The target is the blue-light-activated protein from Methylobacterium gregans, possibly a single domain of it.

Target sequence: MNAHLPAPSPVVLVVEDESLVRMVAVDILEDEGFTILEAANADEAWAILEGRADIGVLFTDVNMPGMMDGLALATLVAERWPHIRLVITSGRRGFGNSEMPDNGQFVQKPYRQIDLMSAIAHAA

Starting minibinder: SEEEVRRVAEEVARELGVEATVVDIHAEDNFAIAALERPDGSYLIVTLRVEERGGEDPYSREPVYISYRFYPPQ

All structures and effects on binding described here were predicted from computer models of the interface, and none was measured.

Trial 1 made the change Y71T. Tyr71, on the binder's fourth strand, lay against the target's helical residues Met23 and Asp27 and hydrogen-bonded to the aspartate. The modelled interaction stayed about as strong, and the starting design remained the parent. Thr71 still touched Met23 but no longer reached Asp27, which suggested that the hydrogen bond had brought little net benefit.

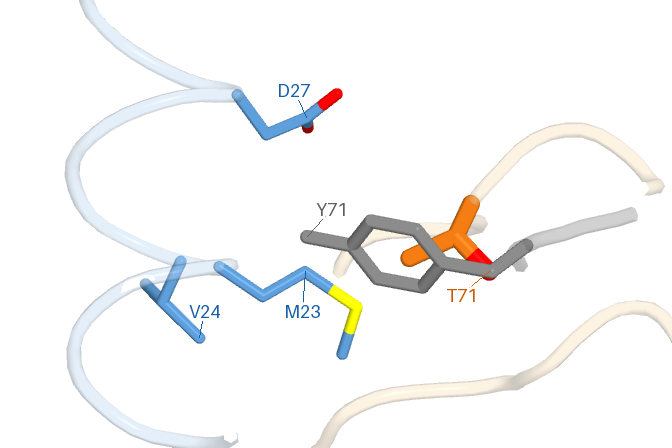
Y71T is shown with the old side chain in gray, the new one in orange and the target's Met23, Val24 and Asp27 in blue. Throughout, dashed lines are the polar contacts of just the one model drawn; the discussion ignores those that don't recur across predictions.

Trial 2 tested I33F on the binder's second strand, where Ile33 rested on the target's Leu20 and Val21. The variant was predicted to bind more weakly and was dropped. It could not be placed reliably on the target, so its contacts were unknown. A rigid aromatic ring may have been too bulky for the space between strand and helix.

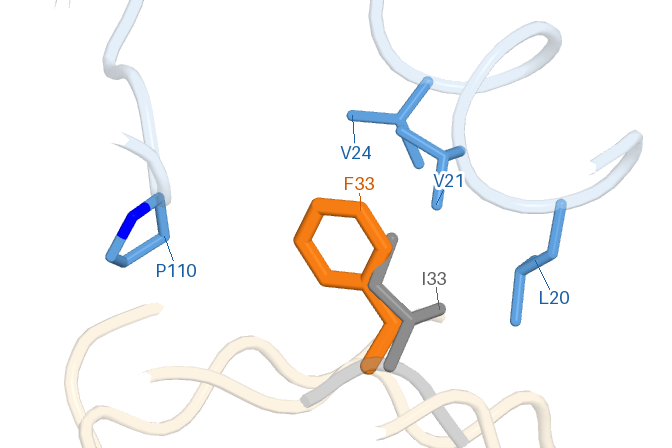
I33F is shown with the target's Leu20, Val21, Val24 and Pro110.

Trial 3 combined E28F/R69L. The binder's Glu28, on the first strand, touched the target's Gly91 and hydrogen-bonded to its backbone, formed a salt bridge with Lys109, and sat near the like-charged Asp61. The binder's Arg69, on the fourth strand, lay against the target's Asp27 and formed salt bridges with it and Asp31. The modelled interaction became much weaker, and the parent was kept. No dependable arrangement of the complex emerged. Both changes put hydrocarbon where a charge had been paired, a plausible cost, but their effects could not be separated.

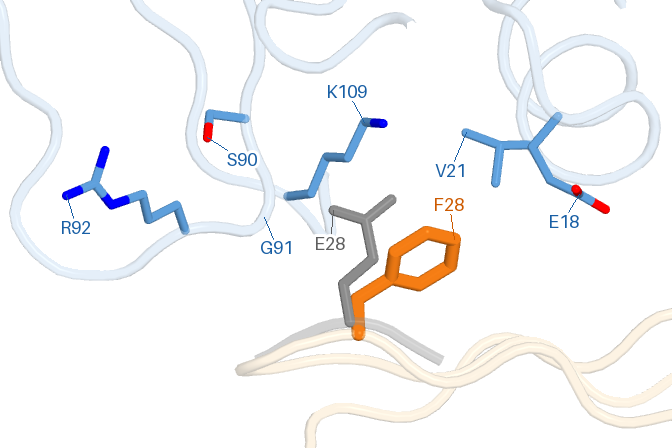
E28F is shown with the target's Glu18, Val21, Ser90, Gly91, Arg92 and Lys109.

Trial 4 tried Y71F, removing the hydroxyl from the binder tyrosine that touched the target's Met23 and hydrogen-bonded to Asp27. This design was predicted to bind much more tightly and became the parent. Phe71 lay against both residues without the hydrogen bond. Elsewhere, the binder's His26 lost contact with the target's Val21, and its Ile45 with Met23. The site probably suited a nonpolar ring: a hydroxyl must shed water to bind and may not have repaid that cost, while threonine had offered little surface for packing.

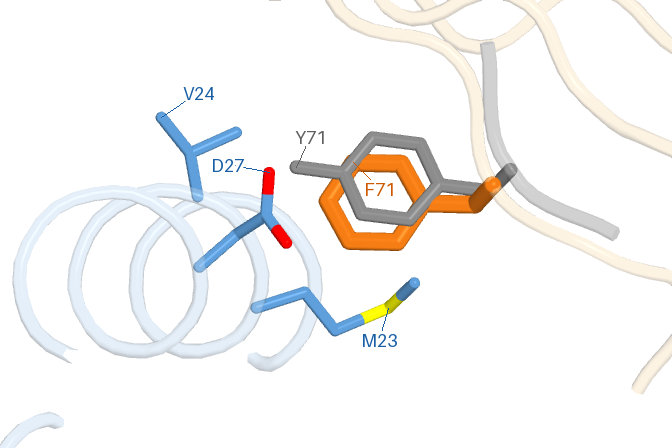
Y71F is shown with the target's Met23, Val24 and Asp27.

Trial 5 reversed a charge with E28R. In the new parent, the binder's Glu28 still touched the target's Gly91, hydrogen-bonded to its backbone and lay close to Asp61. Predicted binding was far weaker, so the change was discarded. The position of the bound variant was uncertain. Although a positive charge might have been expected to suit Asp61, arginine may have been too long for the site or repelled by the target's nearby Lys109 and Arg92. Bulk would also fit the earlier result with phenylalanine here.

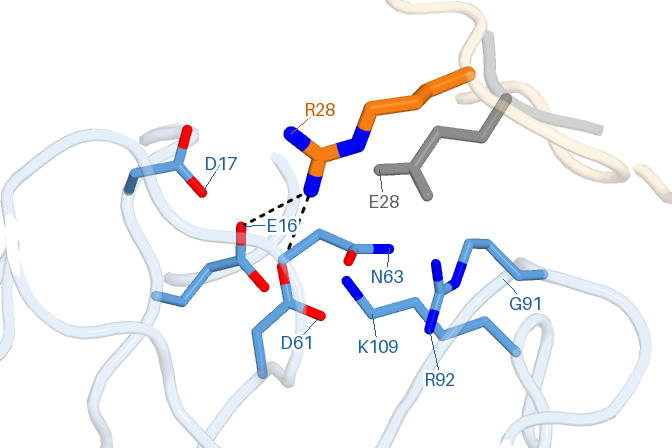
E28R is shown with the target's Glu16, Asp17, Asp61, Asn63, Gly91, Arg92 and Lys109.

Trial 6 paired A35Y/I66R. Ala35, on the binder's second strand, touched the target's Leu20, and Ile66, on the fourth, touched the target's loop residue Arg112. The pair greatly weakened the modelled interaction and was not kept. With no trustworthy structure to inspect, the cause was open. Tyrosine could have crowded Leu20, the new arginine could have repelled Arg112, or both could have contributed.

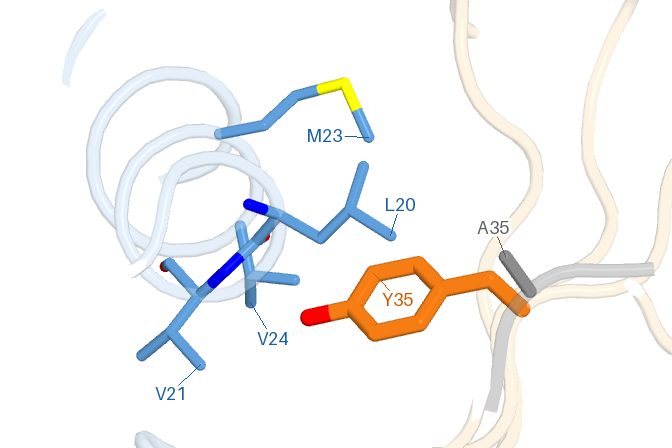
A35Y is shown with the target's Leu20, Val21, Met23 and Val24.

Trial 7 introduced R49L/F71D. The binder's Arg49, on the third strand, rested on the target's Pro110, while its Phe71 covered Met23 and Asp27. The variant was predicted to bind far more weakly, leaving the parent in place. The model did not settle on a convincing complex. Aspartate at binder position 71 removed the ring and brought a negative charge toward the target's Asp27, a likely penalty, although the leucine may have shared responsibility.

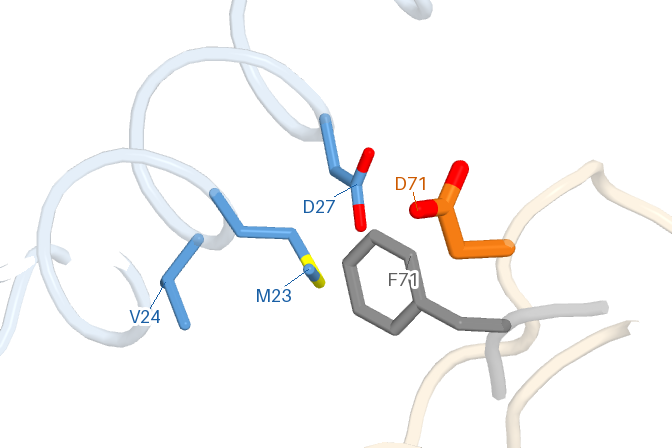
F71D is shown with the target's Met23, Val24 and Asp27.

Trial 8 shortened a side chain with I33V. In this parent, the binder's Ile33 contacted the target's Leu20, Val21 and Val24. Predicted binding hardly moved, and the change was not adopted. Val33 kept only Leu20, while the binder's Ile45 picked up Val24. That neighbor may have made up for some lost packing, and the position seemed to accept a smaller side chain more readily than a larger one.

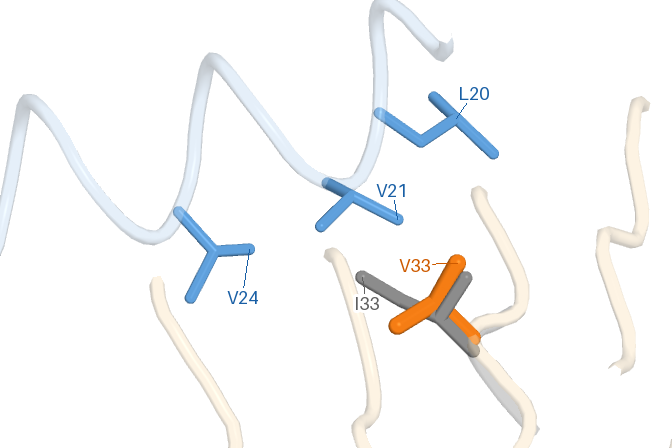
I33V is shown with the target's Leu20, Val21 and Val24.

Trial 9 made D29E in the loop between the binder's first and second strands. Asp29 formed a backbone-to-backbone hydrogen bond with the target's Gly91, lay against Arg92 and Arg93, and hydrogen-bonded to the backbone of Arg93. The modelled interaction was essentially unchanged, so the parent stayed. Glu29 preserved the hydrogen bonds and gained a salt bridge with Arg93, but lost Arg92. The gain and loss may have cancelled, since ion pairs exposed to water often add little.

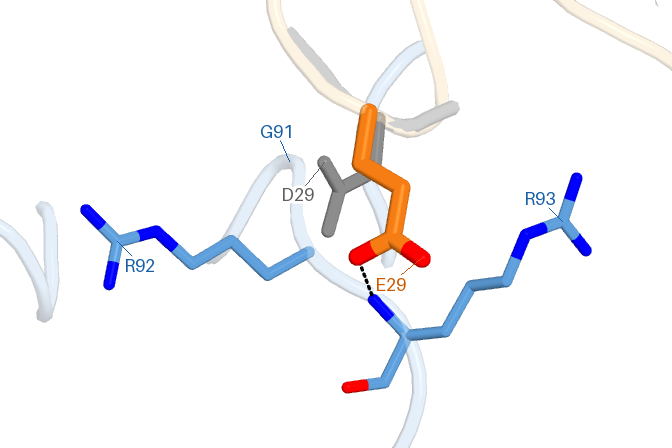
D29E is shown with the target's Gly91, Arg92 and Arg93.

Trial 10 brought together I45V/I66F. Ile45, on the binder's third strand, only grazed the target's Leu20, Met23 and Val24, and the binder's Ile66 leaned on Arg112. The modelled interaction grew much stronger, and this design became the parent. Val45 remained at the margin, brushing Leu20 and Val24. Phe66 spread across the target's Pro110, Tyr111 and Arg112, with a backbone hydrogen bond to Arg112. Aromatic rings pack well against proline and arginine, making this the more evident explanation, but neither change was tested alone.

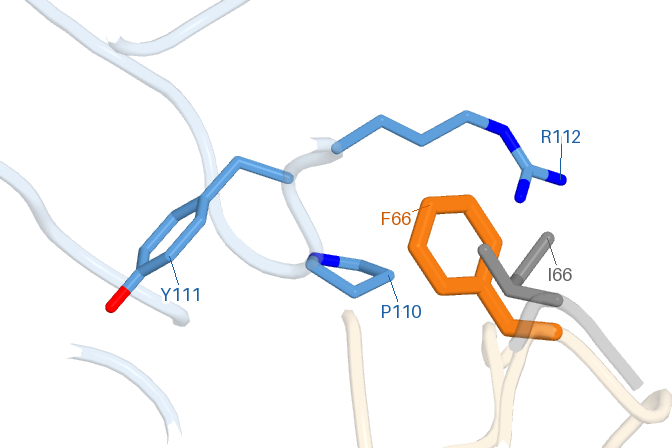
I66F is shown with the target's Pro110, Tyr111 and Arg112.

Trial 11 examined F31L. Phe31, on the binder's second strand, bridged the target's helical Val21 and its loop residues Gly91, Lys109 and Pro110. The variant was predicted to bind about as tightly as the parent and was set aside. Leu31 retained Lys109 and Pro110 but lost Val21 and Gly91. Meanwhile, the binder's Glu28 gained a salt bridge with the target's Lys109 and approached the like-charged Glu16. The ring seemed dispensable, perhaps because leucine kept enough nonpolar contact and the salt bridge offset the rest.

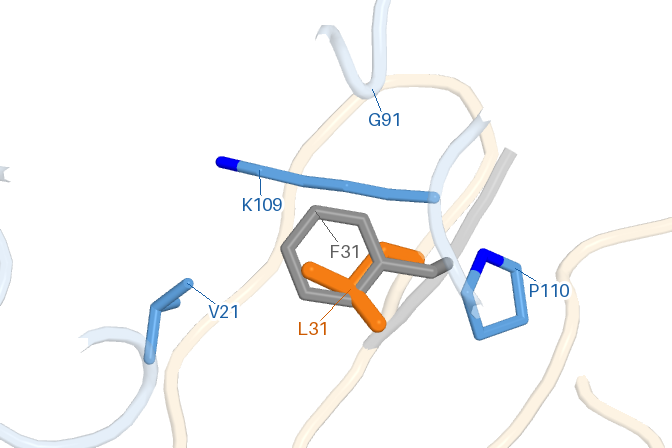
F31L is shown with the target's Val21, Gly91, Lys109 and Pro110.

Trial 12 applied I33V/V45W. The binder's Ile33 sat on the target's Leu20 and Val21, and its Val45 lightly brushed Leu20 and Val24. Weaker binding was predicted, and the parent was retained. Val33 touched only Leu20, whereas Trp45 reached the target's Leu20, Met23, Val24 and Asp27. The binder's Phe71, however, lost Met23 and Val24. Its His26 regained the target's Val21, and its Asp24 moved away from the target's Glu18. The tryptophan may have taken helix surface from Phe71, so that its broad contact came at a neighbor's expense.

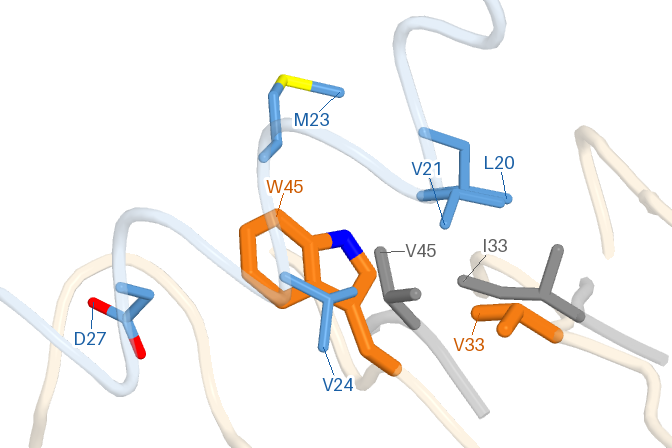
V45W and I33V are shown with the target's Leu20, Val21, Met23, Val24 and Asp27.

Trial 13 joined F31Y/A35V. The binder's Phe31 contacted the target's Val21, Gly91, Lys109 and Pro110, and its Ala35 contacted Leu20. The modelled interaction got weaker, and neither change was carried forward. Both new residues kept the same partners, and the binder's Asp24 moved away from the target's like-charged Glu18, so the contacts did not explain the loss. A poorly accommodated hydroxyl or crowding at Leu20 was possible.

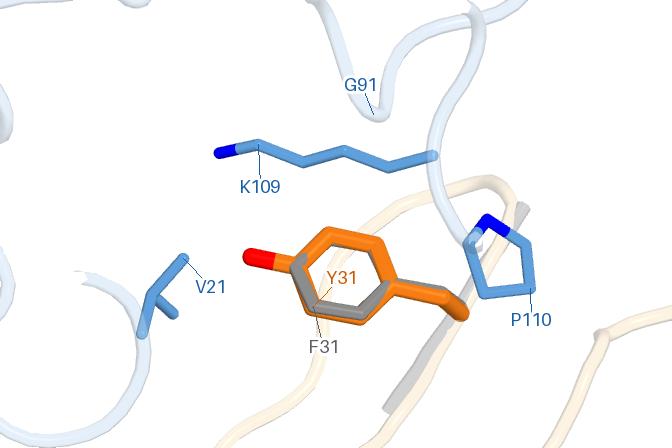
F31Y is shown with the target's Val21, Gly91, Lys109 and Pro110.

Trial 14 returned to I33V alone, in the parent whose Ile33 touched the target's Leu20 and Val21. There was no appreciable difference in predicted binding, and isoleucine stayed. Val33 held on to Leu20, and the binder's Val45 now also settled against that leucine, perhaps compensating for the loss of Val21. Because the parent was the same as in trial 12, this pointed to the tryptophan, alone or in combination, as the source of that earlier weakening.

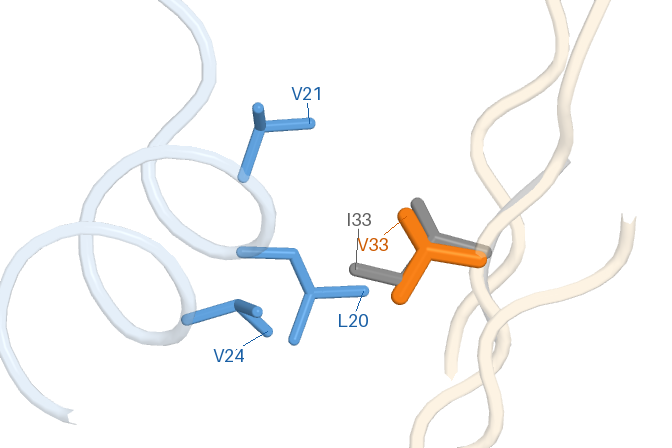
I33V is shown beside the target's Leu20, Val21 and Val24.

Trial 15 revisited D29E in the current parent. The binder's Asp29 again lay along the target's Arg92 and Arg93 and hydrogen-bonded to the backbones of Gly91 and Arg93. The modelled interaction came out much the same, and aspartate was retained. As before, Glu29 traded contact with Arg92 for a salt bridge with Arg93. The preserved backbone hydrogen bonds probably mattered more than the length of the acidic side chain.

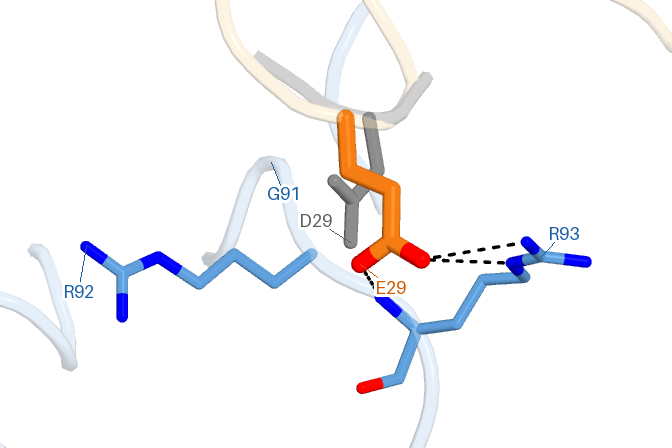
D29E is shown beside the target's Gly91, Arg92 and Arg93.

Trial 16 tested F66W/R69N. The binder's Phe66 covered the target's Pro110, Tyr111 and Arg112, with a backbone hydrogen bond to Arg112. Its Arg69 lay against the target's Asp27 and Ile28 and formed salt bridges with Asp27 and Asp31. This variant was predicted to bind more weakly and was dropped. Trp66 kept Pro110, Arg112 and the hydrogen bond but lost Tyr111. Asn69 touched the target's Val24 and hydrogen-bonded to Asp27, without the salt bridges. Either the lost charge pairing or a poorer fit of the larger ring could have been responsible.

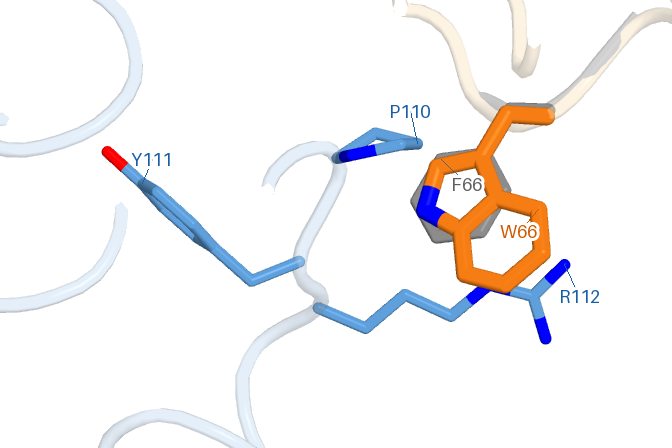
F66W is shown with the target's Pro110, Tyr111 and Arg112.

The best design overall came from trial 10 and carried I45V/I66F/Y71F. It was predicted to bind much more tightly than the starting design, with a confidently modelled interface.

Final sequence: SEEEVRRVAEEVARELGVEATVVDIHAEDNFAIAALERPDGSYLVVTLRVEERGGEDPYSREPVYFSYRFFPPQ

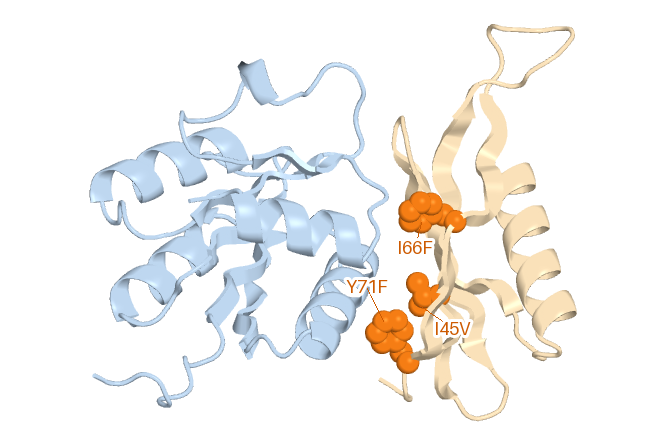
The final complex is shown with the target in pale blue, the binder in pale orange and the side chains that differ from the start as orange spheres.

Taken together, the predictions favored a binder sheet with well-fitted nonpolar side chains facing the target's helix and its Pro110 loop. The clearest preference was for phenylalanine at binder position 71, against the target's Met23, Val24 and Asp27. Phenylalanine at 66, over Pro110, Tyr111 and Arg112, was favored together with valine at 45. Near the target's Leu20 and Val21, the models accepted isoleucine or valine at binder position 33 and phenylalanine or leucine at 31, and favored keeping a small alanine at 35, although that position was only changed in pairs.

At the polar edges, the predictions favored keeping Glu28 beside the target's Gly91 and either acidic residue at binder position 29, hydrogen-bonded to the backbone of the Gly91 to Arg93 loop. They also supported keeping the binder's Arg69 opposite Asp27 and Asp31, again on evidence from paired changes. They argued against arginine at binder position 28, an aromatic ring at 33 and tryptophan at 45. Less certainly, they disfavored hydrocarbon in place of the paired charges, a positive charge facing the target's Arg112 and a negative one facing its Asp27.